The starting design is a 94-residue minibinder against ElfD, a probable fimbrial chaperone from Escherichia coli O157:H7. It sits on its target by pairing a strand near each of its own ends with a strand of ElfD.

Starting design: QAGTLNLEPEPFIPTEKERRELPKIIEKIMKKAKKNASPGLTLEFETYIDGKQVKEIWRSKKDGEVYFILKGEKKAIKLTLDAGLTLEITVKVN

Target: AGKGGVGLAATRLVYSEGEEQISLGVRNTSPDVPYLIQSWVMTPDNKKSADFIITPPLFVLNPANENLLRIMYIGAPLAKDRETLFFTSVRAVPSTTKREEGNTLKIATQSVIKLFWRPKGLAYPLGEAPAKLRCTSSADMVTVSNPTPYFITLTDLKIGGKLVKNQMISPFDKYQFSLPKGAKNSSVTYRTINDYGAETPQLNCKS

The predicted pose of the binder on its target:
């Protein structure tokens, strides 16, 4: 029972338009267990995307080693006015011989992180997007609108002082939240997750 | 360092003791990962057996064995070391 495992060097990825490829680091922190690593890109409907290639798609990651996955977009042009969402999946299985595979229960892991395809020429960088969210309320609902070309992942979301489950809002879209029980009012505060996986400063949502 | 996913559970080949305790092991992995997550990081876990999502996995008090039920199915299936199955713990990151 080691303290090892498979680690990823990112919690989300950005593929910028015009890049030939991006990289994702994968490390094996086990001192003595090799893993078979399989990687692919998924669409939001949980289907493998034919528009991405990951190299290598399958390999053995030896103890204490790391490797770089290369991720390349090979599909047709995507929307130029907003980000497009994908997911990167990295699966790790204990590396075994053929004989053992046929007769042995294995415990595998899979890590799924967001992959944002980002066009060139957006009017402002992601760092300005969180402050552009707008909130409106009705008798028992709060609507958070995202007028930006970016996917915005809300964290530390509070409505009327009550903590609410995290939510990602698509570009040019909105999400309705029920007013939490016991909420003092319909005011909204939030943080977001930036490209580096870090939480941004708290903001008050404007009307 | 910000932006790394360091809370992945370790893949392994369970011993008989680990097989019998697997529901607790999975729960412990999930709780530890959530406790140790950096600020703002939300981890959602799903369990799969050979690509099909698991609705429930538990150790039966009647016989001490581990059973699972697949999502959308009603039959409890015994989880054994020699079944040739792969149980996958999937973590989804916000």
């Amino acid at each position: 029972a080691g303290k090892g495992g498979v680690g990823l060097a990112a919690t989300r990825l950005v593929y910028s338009e015009g890049e030939e490829q991006i990289s994702l680091g994968v490390r094996n922190t086990s001192p003595d267990v090799p893993y078979l690593i399989q990687s692919w890109v998924m669409t939001p409907d949980n289907k493998k995307s034919a528009d991405f290639i990951i190299t290598p798609p399958l390999f053995v990651l030896n103890p204490a080693n790391e490797n770089l996955l290369r991720i390349m977009y090979i599909g047709a042009p995507l929307a130029k006015d907003r980000e497009t969402l994908f997911f990167t999946s990295v699966r790790a299985v204990p590396s075994t011989t053929k004989r053992e595979e046929g007769n042995t229960l294995k415990i595998a892991t899979q890590s799924v992180i967001k992959l944002f395809w980002r066009p060139k020429g957006l009017a402002y960088p992601l760092g300005e997007a969180p402050a552009k969210l707008r909130c409106t309320s009705s008798a028992d609902m709060v609507t958070v609108s995202n007028p930006t070309p970016y996917f915005i992942t809300l964290t530390d979301l509070k409505i009327g002082g009550k903590l609410v489950k995290n939510q990602m809002i698509s570009p040019f879209d909105k999400y309705q939240f029920s007013l939490p029980k016991g909420a003092k009012n319909s005011s909204v505060t939030y943080r977001t997750i930036n490209d580096y996986g870090a939480e941004t400063p708290q903001l008050n949502c404007k009307s | 360092q910000a932006g790394t996913l360091n809370l992945e559970p370790e893949p392994f080949i369970p011993t008989e003791k680990e097989r019998r305790e697997l529901p607790k092991i999975i729960e412990k992995i999930m709780k530890k990962a959530k406790k140790n997550a950096s600020p703002g990081l939300t981890l959602e876990f799903e369990t799969y057996i050979d690509g099909k999502q698991v609705k429930e996995i538990w150790r039966s008090k009647k016989d001490g064995e581990v059973y699972f039920i697949l999502k959308g199915e009603k039959k409890a299936i015994k989880l054994t070391l020699d079944a040739g199955l792969t149980l996958e713990i999937t973590v989804k990151v916000n």

The structures and outcomes described here are computed predictions, plausible but unverified by experiment.

In the binder's first strand, L5 pairs with target L8. Its last strand, from L87 to V93, makes backbone hydrogen bonds with target K106, A108, Q110 and V112. Binder loop and helix residues, including P14, R19 and L22, cover target L105 and I107. Each candidate is compared with the template, the best design so far. Residues belong to the binder unless marked as the target's.

Problem: Predict the consequence of P9G for target engagement.

Solution: Probably stronger engagement. In the loop after the first strand, proline only grazes target T109, and glycine only grazes target K3 and G4. The gains lie next door: L7 packs against target T109, and E8 meets target G5 and hydrogen-bonds to target T29, although P11 loses some packing. Glycine's flexible backbone may let the strand settle against ElfD. P9G enters the template.

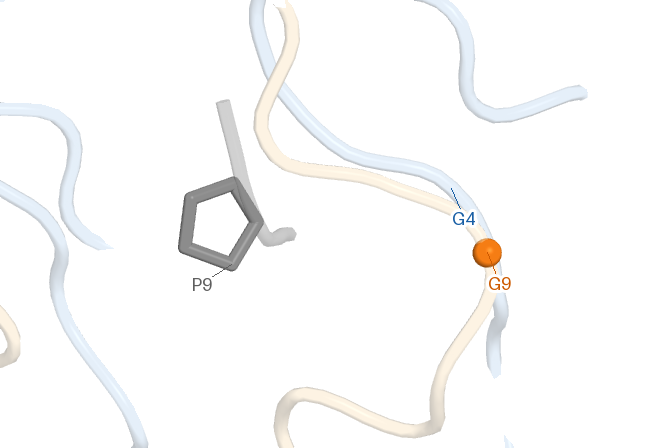
P9G beside target G4, with the old binder laid onto the new pose, the old side chain in gray, the new residue in orange and the target in blue. Throughout, dashed lines are the polar contacts of just the one model drawn; the discussion ignores those that don't recur across predictions.

Problem: For the N6W, L87W, N94D variant, indicate the direction of any change in binding to the target.

Solution: Downward: predicted binding deteriorates. W6 adds first-strand packing on target G4, G5 and G7 and bonds to target T29, while E8 loses its hold on target G5 and T29. W87 keeps leucine's backbone pairing. The terminal D94 gains target N166 but gives up backbone hydrogen bonds to target K114 and T153. No mutation can be blamed individually, and none is kept.

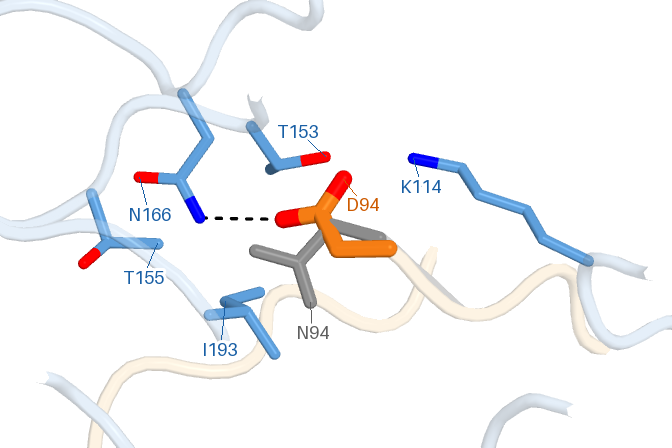
N94D among target K114, T153, T155, N166 and I193.

Problem: Any binding penalty from E8D?

Solution: None is predicted, and no bonus either. Glutamate reaches from the first strand to target T29, whereas the shorter aspartate bonds to the backbone of target G5. Elsewhere, P11 gains target V33 and F12 loses target I107. These exchanges may cancel out, and the template keeps E8.

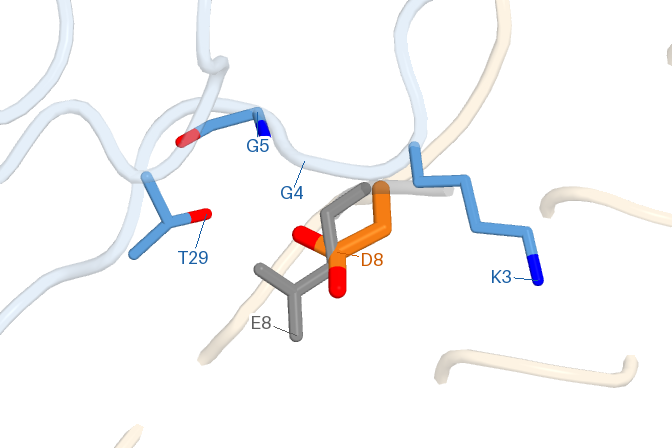
E8D with target K3, G4, G5 and T29.

Problem: Is G9N deleterious to binding of the target?

Solution: Yes, it is predicted to be deleterious. Asparagine makes more local contact than glycine, pairing with target V6, touching target T109 and bonding to target S111. However, L5 loses its pairing with target L8, and G3 its pairing with target Y196. Since proline also fares worse here, this loop may need a shape that glycine adopts most easily. G9 stays.

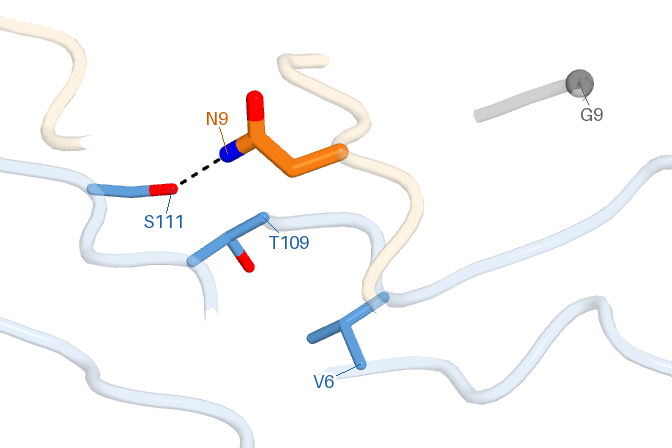
G9N with target V6, T109 and S111, the old binder laid onto the new pose.

Problem: Predict the consequence of G3S for target engagement.

Solution: Probably slightly stronger engagement. In the N-terminal loop, glycine makes backbone bonds to target A10 and Y196. Serine retains the latter, adds hydrogen bonds to target T11 and the backbone of target Y196, and rests against target G197. A small hydroxyl seems well suited to bridging these polar groups. G3S is carried forward.

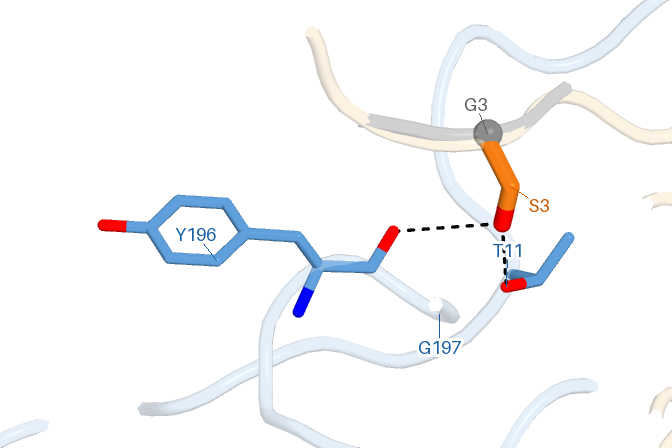
G3S with target T11, Y196 and G197.

Problem: For the E10I, P14K, D82Q variant, which way does binding move, if at all?

Solution: Upward: modelled binding improves slightly. All three positions are in loops. I10 gives up glutamate's backbone bond to target G4 and just brushes target I107. K14 trades proline's packing on target L105 and I107 for a salt bridge with target E100. Q82, like the aspartate before it, hardly meets target G102 and N103. The charge pair may help, but its effect is not isolated. All three mutations join the template.

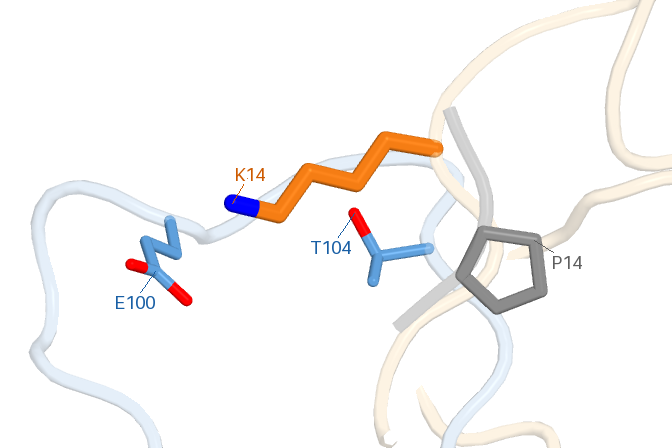
P14K with target E100 and T104, the old binder laid onto the new pose.

Problem: Any binding penalty from L7V?

Solution: None is expected, nor any bonus. Valine preserves both the first strand's pairing with target V6 and the packing on target T109, so a smaller hydrophobic side chain appears sufficient. The template retains L7.

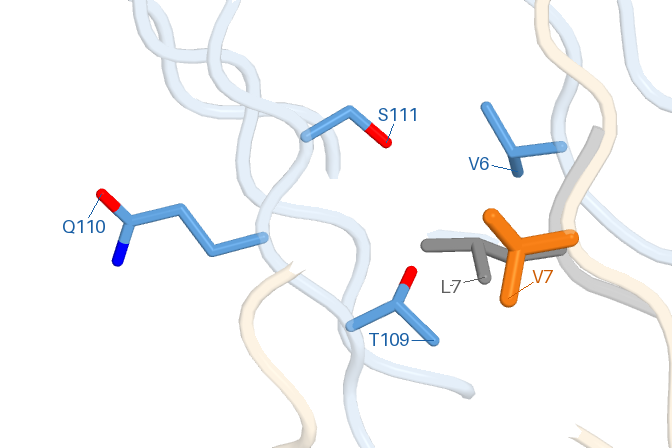
L7V with target V6, T109, Q110 and S111.

Problem: Is L87Y deleterious to binding of the target?

Solution: No, it is predicted to be neutral. Tyrosine loses leucine's packing on target L105 but holds the last strand's bonds to target K106 and A108. Those bonds use the backbone, which may explain the tolerance. L87 stays.

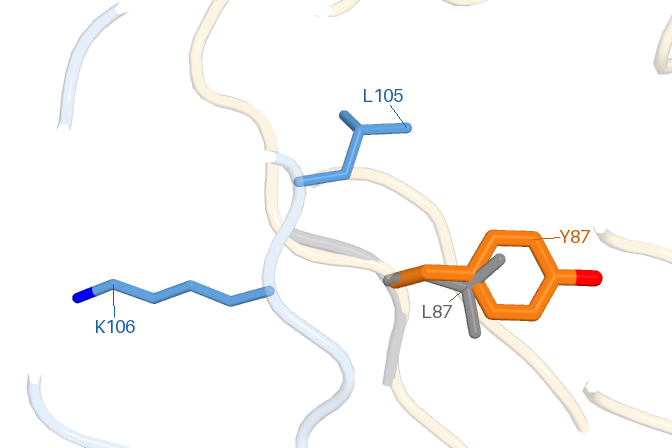
L87Y with target L105 and K106.

Problem: Predict the consequence of A2M for target engagement.

Solution: Probably no change in engagement. Alanine skims target A9 and Y196, while the longer methionine lies against that tyrosine. A contact so near the chain's end may be too mobile to matter. The template is unchanged.

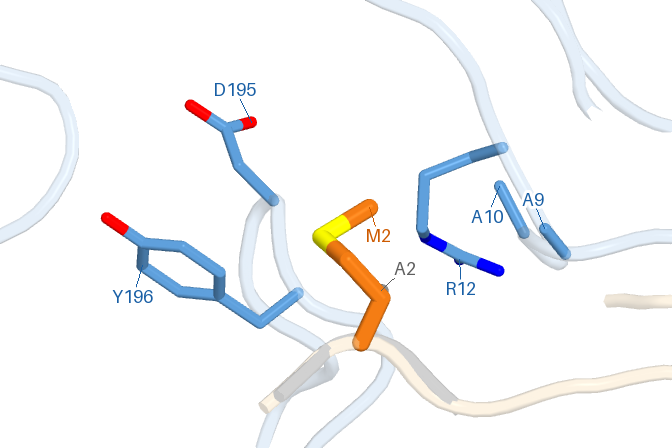
A2M with target A9, A10, R12, D195 and Y196.

Problem: For the P11I variant, indicate the direction of any change in binding.

Solution: No directional change is predicted. Isoleucine keeps this loop's packing on target V33 and P94 and its backbone bond to target I107, and adds contacts with target G2, K3 and G4. Meanwhile, F12 leaves target S95 and K14 loses its salt bridge, perhaps offsetting the gain. P11 remains.

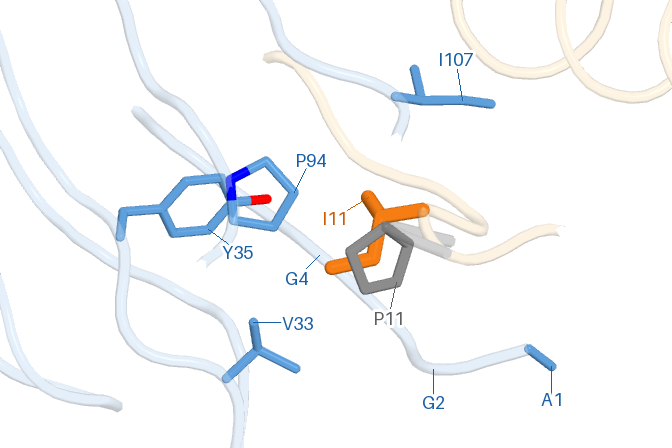
P11I with target G2, G4, V33, P94 and I107.

Problem: Any binding penalty from L7W, I13V and L87F together?

Solution: The prediction shows none, and no bonus either. W7 keeps leucine's contacts and adds hydrogen bonds to target G5 and S111. In the loop, V13 covers target L105 and I107 as isoleucine does, and F87 preserves the contacts of L87. Losses elsewhere, including E8's bond to target T29, may balance the additions. The template stands.

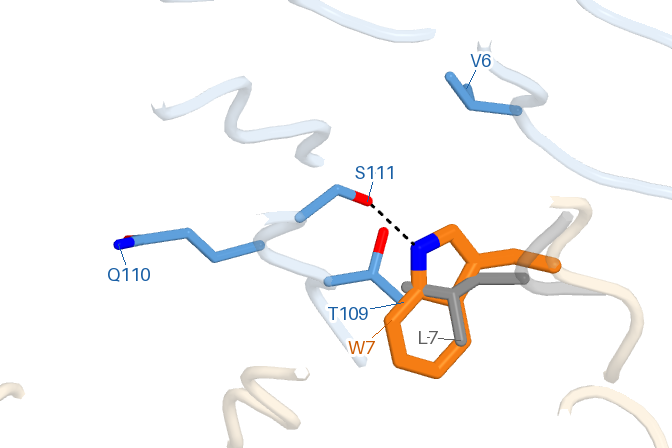
L7W with target V6, T109, Q110 and S111.

Problem: Is T4E deleterious to binding of the target?

Solution: No, its computed effect is neutral. Glutamate keeps threonine's packing on target A9 and forms a salt bridge from the N-terminal loop to target R27. The bridge from K14 to target E100 disappears, so one charge pair may simply replace another. T4 is retained.

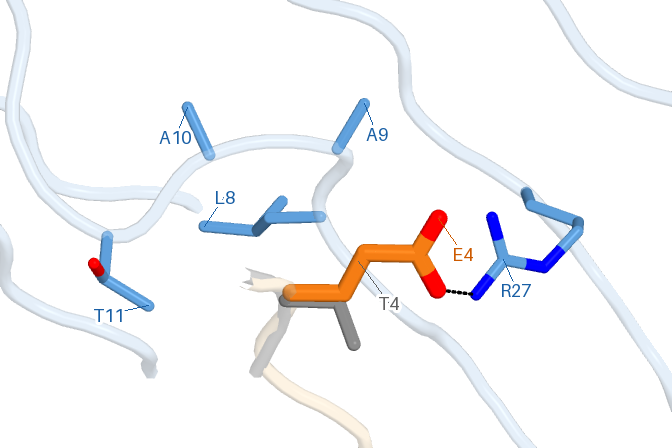
T4E with target L8, A9, A10, T11 and R27.

Problem: Predict the consequence of combining S3A, L7V and I10E for target engagement.

Solution: Probably no change. Without the hydroxyl, A3 loses the bond to target T11, though it still pairs with target Y196. V7 again matches leucine, and E10 comes to rest on target K3. The contacts do not clearly explain why removing serine carries no net cost here. This candidate is set aside.

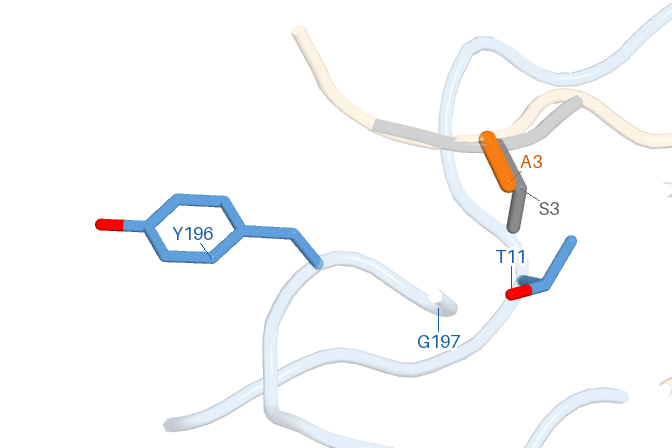
S3A with target T11, Y196 and G197.

Problem: For the S38M variant, indicate the direction of any change in binding.

Solution: Predicted binding moves in neither direction. This loop serine scarcely reaches target G197, whereas methionine packs against target A198. An alanine offers little surface to bury, which may limit the benefit. The template keeps S38.

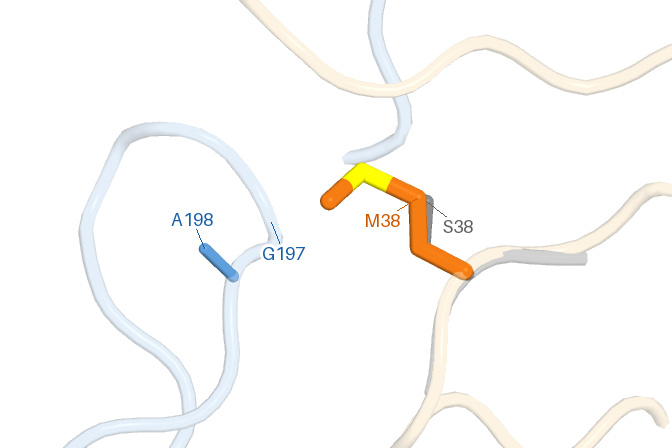
S38M with target G197 and A198.

Problem: Any binding penalty from S3N?

Solution: Neither penalty nor bonus is expected. Asparagine makes backbone bonds to target T11 and Y196, and its side chain bonds to the backbone of target G197. This polar network seems to substitute for serine's, and S3 stays.

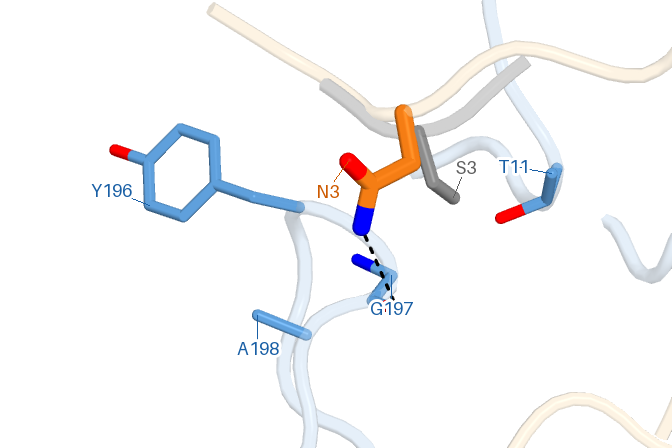
S3N with target T11, Y196, G197 and A198.

The best design overall carries G3S, P9G, E10I, P14K and D82Q. It is predicted to bind far better than the start, and its interface is modelled with confidence.

Final design: QASTLNLEGIPFIKTEKERRELPKIIEKIMKKAKKNASPGLTLEFETYIDGKQVKEIWRSKKDGEVYFILKGEKKAIKLTLQAGLTLEITVKVN

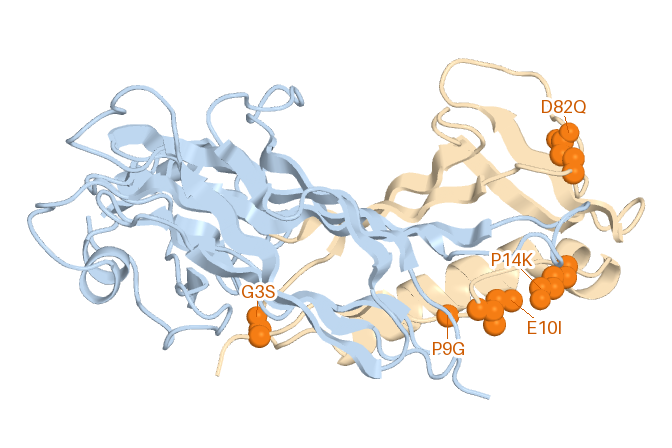
The final complex, with ElfD in pale blue, the binder in pale orange and the side chains that differ from the start as orange spheres.

The predictions favor a binder that pairs backbones with ElfD along two stretches: positions 5 to 9 with target L8, V6 and G4, and positions 85 to 93 with target K106 to V112. Hydrophobic side chains at 13, 29, 79 and 85 cover target L105 and I107, while P11 and F12 lie against target V33 and P94.

Glycine is favored at position 9 and, more mildly, a small hydrogen-bonding residue such as serine or asparagine at 3. Position 7 accepts hydrophobic residues of different sizes, 8 takes either acid, and 87 takes leucine or tyrosine. Lysine at 14 can pair with target E100, though several candidates lose that bridge without a net cost. The things to avoid are proline or asparagine at 9 and the combination of N6W, L87W and N94D. Extra packing at 2 or 38 brings no predicted gain, and a new contact appears to be a poor trade when it displaces the existing strand pairing.